The target was PTS sugar transporter subunit IIB from Bacillaceae.

Target sequence: MKILLCCAAGMSTSIIVKKMQASAESQGKQYMIKAVDQGKAEDDIKDCDVVLLGPQIRFSLPRFQELGKQYNVPVEVINQMHYGMCNGEAILQHAESMVSKA

Starting binder sequence: SSRAEEIILDVKEEIKKKLINATLKEAKKLIEKGKEEVIKRLKEEGIEVTEEVRKLKNEAFSELFNFFMFLLRERRKAGGGEEEEEEEEEEEN

Modelled complex:
Amino acid sequence: MKILLCCAAGMSTSIIVKKMQASAESQGKQYMIKAVDQGKAEDDIKDCDVVLLGPQIRFSLPRFQELGKQYNVPVEVINQMHYGMCNGEAILQHAESMVSKA
Amino acid sequence: SSRAEEIILDVKEEIKKKLINATLKEAKKLIEKGKEEVIKRLKEEGIEVTEEVRKLKNEAFSELFNFFMFLLRERRKAGGGEEEEEEEEEEEN
């Protein structure tokens, strides 16, 4: 599974990616988890399974969902508590639920 | 670059733990103390405090304060009326 995170600046993104990777590895799962700036996301969205947006860029959700629709890629916003606490396990579970719904 | 970022993140996480149950006044003080602590640790390691490093520090603690405001709003919803002490105040970064 390939997960794309798109977040605002603030340094939480790198922590979240590391914690999501650690959670996946602890479960024996080999996921690709990549963080990008929202301005560069278009090239990466077509090759991923899910997109998660940081809550600080929630206003961009409609634009990213339109892009995702072109490639059948679900796009959702990360829960603000999970993001703020850098809860990589919960964010990974959120991404996994998005694939099973689609 | 990476060492300065590590110091900022370490202090941010230390402060975050203290914010969970802080009042608004306590949170404002903790944020300022956290910014000061970053500068102190950078100087102790001989790392220059460039404008880029200042920007990263300020962005990290702004993100942290925004999260605290979210926590505060969640407490007010759950508690049904926790007293508000003060509105936000602008401070020089």

All structures were computed rather than measured, so every effect on binding described here is a prediction.

## Variant 1: positions 12 and 16

The binder was mutated from K to L at position 12 and K to M at position 16, both in helix 1, and predicted affinity rose. The lysines had hydrogen-bonded to the target, K12 with S12 and the G10 backbone, and K16 with the G84 backbone. Now L12 lay against target M11 and I15, and M16 against target S12, Y83, G84 and C86, suggesting that this surface suited nonpolar packing. However, the pose also shifted and binder D10 gained a salt bridge to target K18. Neither mutation could be credited alone, and both entered the reference, the best design so far.

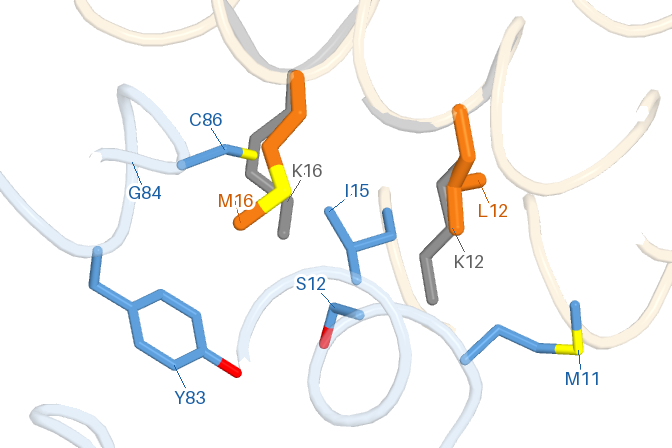
K to L at position 12 and K to M at position 16 near target M11, I15 and Y83, with the old binder laid onto the new pose (old side chains gray, new orange, target residues blue). Here and below, any dashes link polar atoms that lie close in one sampled model; the discussion ignores those that don't recur across predictions.

## Variant 2: position 71

With L to S at position 71, in helix 3, computed binding went down sharply and the reference was kept. L71 had rested against target Q80, and a small, polar serine probably could not supply that packing. The variant had no reliable pose in which to check this.

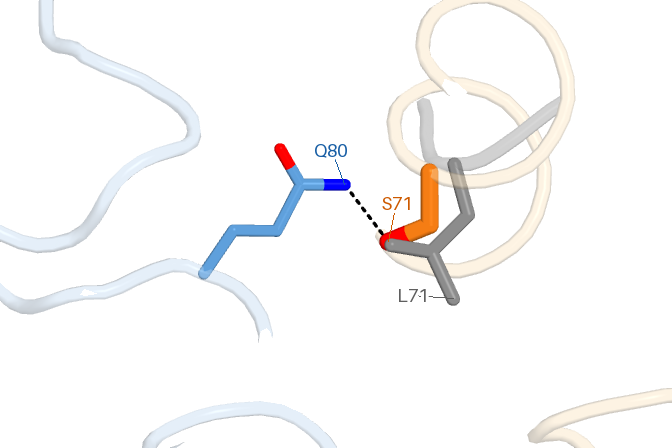
L to S at position 71, beside target Q80.

## Variant 3: positions 13 and 63

Combining E to Y at position 13 with E to D at position 63 was computed to be highly unfavorable. Binder E13 had formed a salt bridge with target K19, while binder E63 had hydrogen-bonded to target S12 and the backbone of M11 and S12. Tyrosine lacks the charge and aspartate has a shorter reach, so either change might explain why the binder could no longer be placed with confidence.

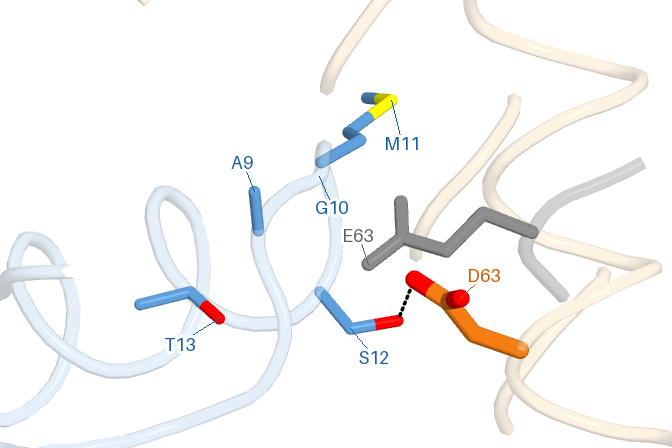
E to D at position 63, with target A9 through T13.

## Variant 4: positions 8 and 16

Mutating I to Y at position 8 and M to T at position 16 made predicted affinity fall steeply, leaving the pose uncertain. Binder I8 had touched target M11, and binder M16 had extended across target S12, Y83, G84 and C86. Threonine may have been too short for that patch, or tyrosine too bulky for its site.

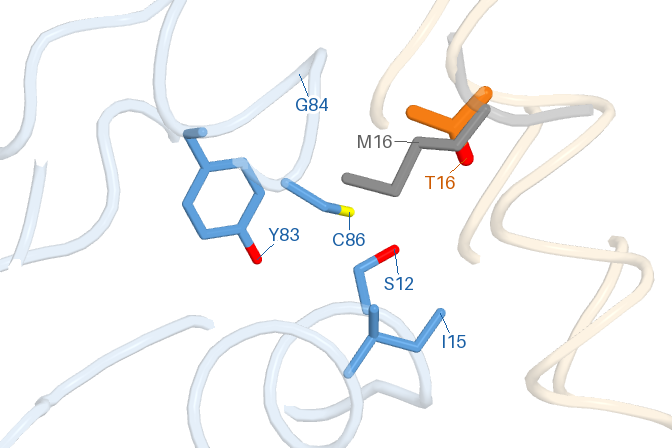
M to T at position 16, among target S12, Y83, G84 and C86.

## Variant 5: positions 8 and 12

The pairing of I to Q at position 8 and L to V at position 12 left computed binding about the same and was not adopted. Binder Q8 only grazed target M11, where isoleucine had packed, while V12 preserved the contacts with target M11 and I15. Close packing at position 8 thus appeared dispensable.

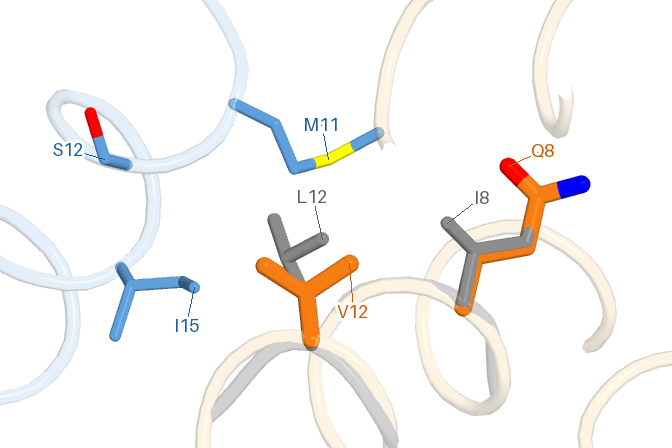
I to Q at position 8 and L to V at position 12, near target M11, S12 and I15.

## Variant 6: position 12

A single mutation, L to H at position 12, was expected to enhance affinity and gave the new reference. Leucine had contacted target M11 and I15, whereas histidine stayed against I15 and hydrogen-bonded to target S12. A ring able both to pack and to hydrogen-bond plausibly suited this boundary between polar and nonpolar surface. The gain came despite the loss of the salt bridge between binder D10 and target K18.

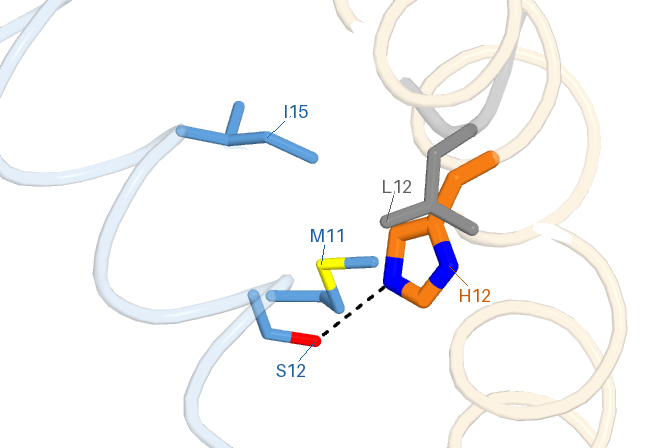
L to H at position 12, with target M11, S12 and I15.

## Variant 7: positions 67 and 70

The variant carrying F to D at position 67 and F to V at position 70 was far inferior by the score. From helix 3, F67 had covered target Y83 and G84, and F70 had met target P55, Q56 and Q80. No dependable pose emerged, perhaps because two broad rings had given way to a charge and a much smaller side chain.

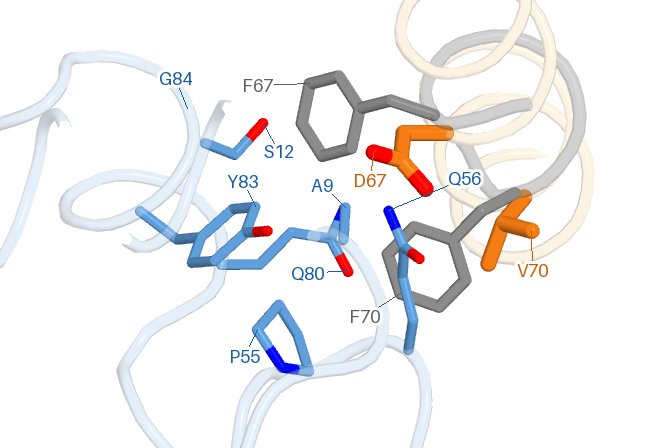
F to D at position 67 and F to V at position 70, laid onto the earlier pose near target P55, Q56, Q80, Y83 and G84.

## Variant 8: position 67

Predicted affinity also fell heavily with F to A at position 67 alone, and the binding mode became uncertain. Alanine introduced no charge, so the loss of the ring's packing against target Y83 and G84 was the likeliest cause.

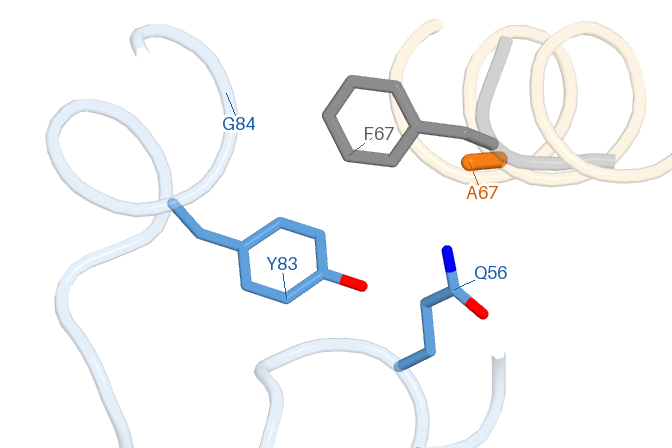
F to A at position 67, laid onto the earlier pose beside target Q56, Y83 and G84.

## Variant 9: positions 20 and 59

With I to L at position 20 and E to K at position 59, computed binding went up, and both mutations were carried forward. In helix 1, L20 met target M81, G84 and M85, as isoleucine had. In helix 3, K59 packed against target M11, which glutamate had scarcely reached. Either a better fit of leucine or the longer aliphatic stem of lysine could have been responsible.

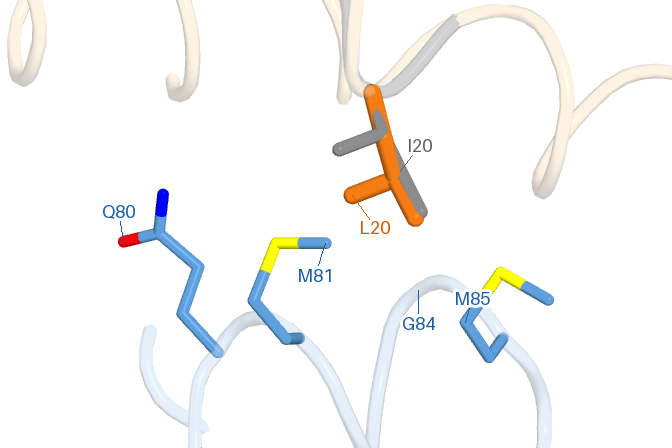
I to L at position 20, with target Q80, M81, G84 and M85.

## Variant 10: positions 17 and 67

Together, K to H at position 17 and F to L at position 67 were expected to reduce affinity greatly, and they yielded no trustworthy pose. Binder K17 had lain along target M85, and binder F67 against target Q56, Y83 and G84. As with alanine, leucine may have been unable to replace the aromatic ring, although histidine could also have contributed.

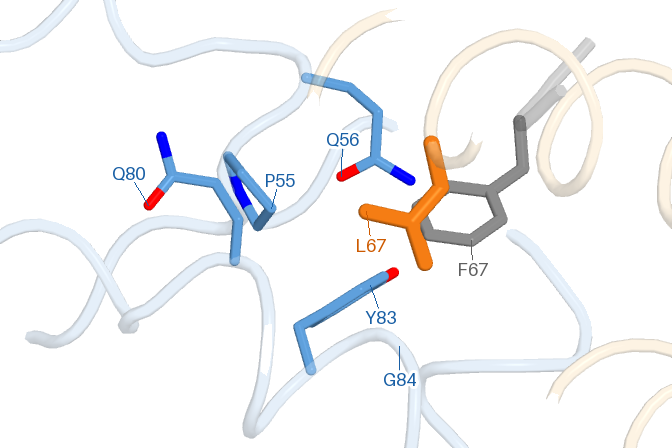
F to L at position 67, near target Q56, Y83 and G84.

## Variant 11: positions 64 and 66

Changing L to A at position 64 and N to D at position 66, both in helix 3, was computed to be unfavorable. L64 had made no persistent target contact, N66 had only brushed target Q56, and neither replacement engaged the target steadily. The effect may have been indirect, since binder M16 lost its packing with target S12 and G84, and binder E63 lost its hydrogen bond to the S12 backbone.

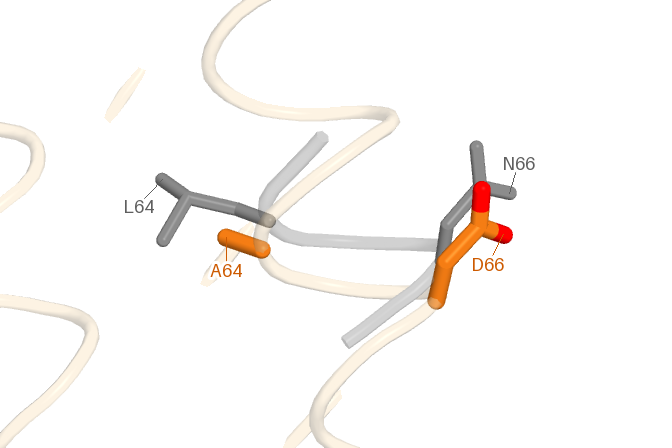
L to A at position 64 and N to D at position 66, with no target residue near enough to draw.

## Variant 12: positions 69 and 91

Predicted affinity was essentially unchanged by M to K at position 69, in helix 3, and E to L at position 91, in a loop. Neither position held a steady contact with the target before or after mutation, and the reference was retained.

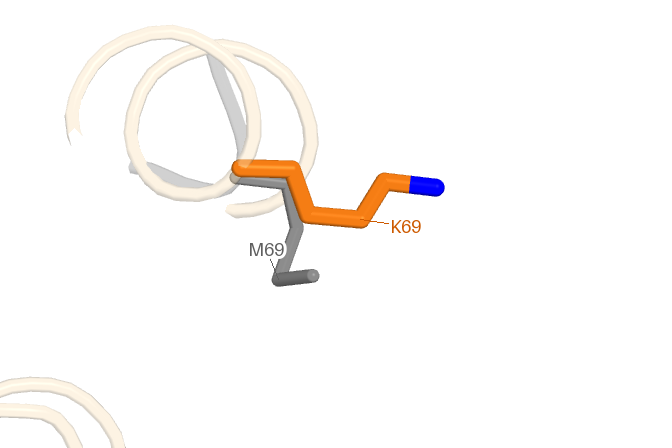
M to K at position 69, with no target residue close enough to show.

## Variant 13: positions 12 and 62

The combination of H to L at position 12 and S to A at position 62 sent computed binding sharply down. Leucine again contacted target M11 and I15 but could not make histidine's hydrogen bond to target S12. Binder K59 and E63 also lost their packing with target M11. Position 62 had no stable target contact in either form, which pointed toward position 12 without isolating it.

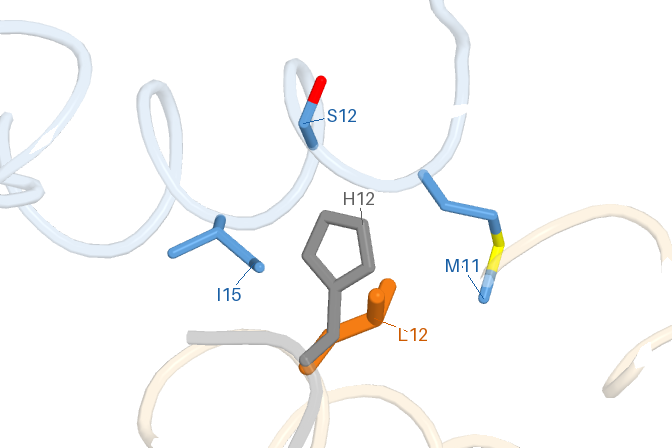
H to L at position 12, beside target M11, S12 and I15.

## Variant 14: positions 12 and 66

When H to L at position 12 was paired with N to D at position 66, the variant was again far inferior by the score. Position 66 remained at the fringe of target Q56. As in variant 13, position 12 lost its hydrogen bond to target S12, and binder E63 lost its bond to the target G10 backbone. This agreed with the preference for histidine in variant 6, though the accompanying mutations may have enlarged both losses.

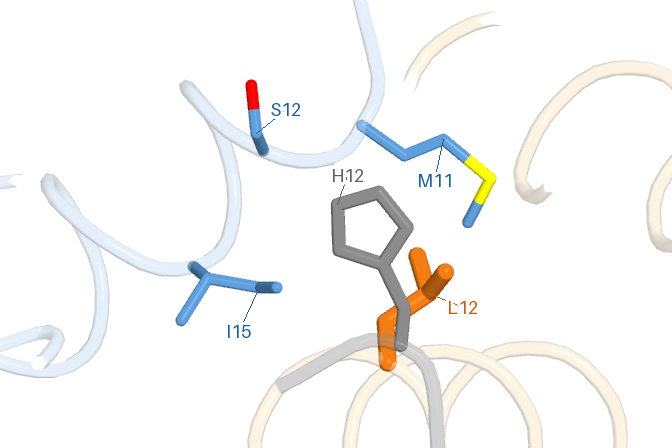
H to L at position 12, shown with target M11, S12 and I15.

## Variant 15: position 84

Mutation of E to V at position 84, in helix 4 of the binder, was computed to be roughly neutral and was not kept. Neither side chain made lasting contact with the target.

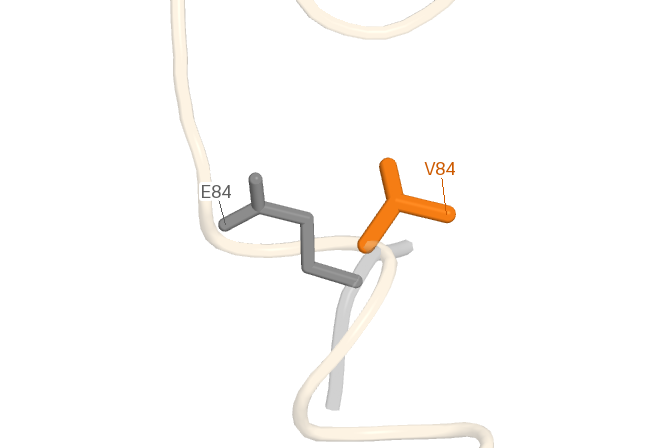
E to V at position 84, with no target residue within drawing range.

## Variant 16: positions 17 and 70

After K to D at position 17 and F to Y at position 70, predicted affinity fell far below that of the reference, with no reliable pose. Aspartate lacked the long stem that binder K17 could lay against target M85. Tyrosine added a hydroxyl that may have fitted poorly near target P55, Q56 and Q80, where binder F70 had packed. These effects could not be separated.

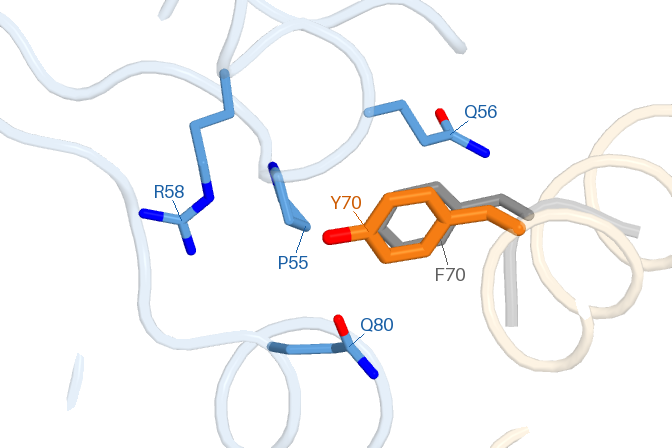
F to Y at position 70, laid onto the earlier pose near target P55, Q56, R58 and Q80.

## Variant 17: position 16

On its own, M to W at position 16 was expected to reduce affinity severely. The flexible methionine had fitted among target S12, Y83, G84 and C86. A rigid indole was probably too large for that space, although the variant's pose was too uncertain to confirm a clash.

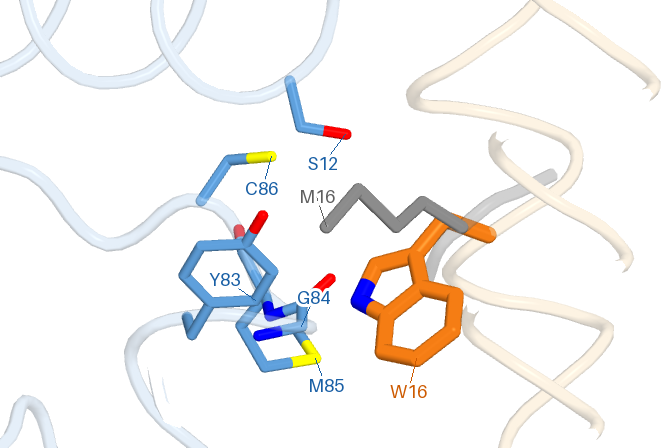
M to W at position 16, laid onto the earlier pose among target S12 and Y83 through C86.

## The final design and the target's preferences

The best design was variant 9, which had a confidently modelled interface and was far superior to the start by the score. Its net mutations were K to H at position 12, K to M at position 16, I to L at position 20 and E to K at position 59.

Final binder sequence: SSRAEEIILDVHEEIMKKLLNATLKEAKKLIEKGKEEVIKRLKEEGIEVTEEVRKLKNKAFSELFNFFMFLLRERRKAGGGEEEEEEEEEEEN

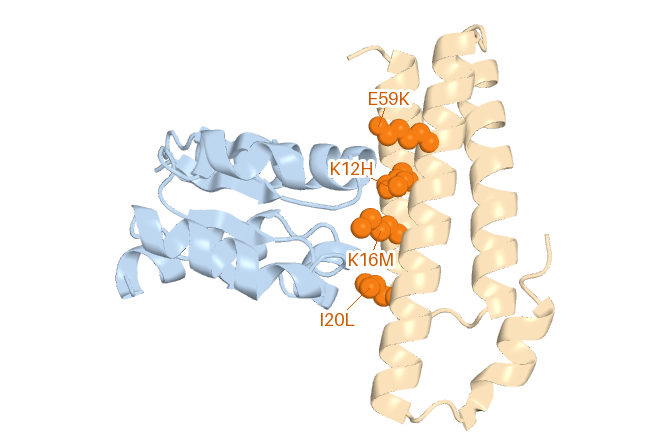
The final complex, with the target pale blue, the binder pale orange and side chains that differ from the start as orange spheres.

The predictions favored a binder that used helices 1 and 3 to cover the target's exposed nonpolar residues while hydrogen-bonding to target G10 through S12. On helix 1, they favored histidine over leucine at position 12, where it engaged both target S12 and I15. They also favored a flexible, nonpolar methionine at position 16, against target Y83, G84 and C86. Binder L9, K17 and L20 extended the packing across target M11, I15, M81 and M85, and binder E13 paired with target K19.

On helix 3, single mutations supported phenylalanine at position 67 and leucine at position 71, facing the target surface from Q80 to G84. The preferred design also placed binder E63 against the target backbone at G10 through S12, F70 against target P55, Q56 and Q80, and K59 against target M11, although these positions were changed only in combination with others.

The predictions argued against shrinking the side chains at positions 67 and 71 or placing tryptophan at position 16 and, less directly, against shortening those at positions 16 and 63. Changes at binder positions 69, 84 and 91 made little computed difference, but the result at positions 64 and 66 suggested caution with the immediate neighbors of E63 and F67.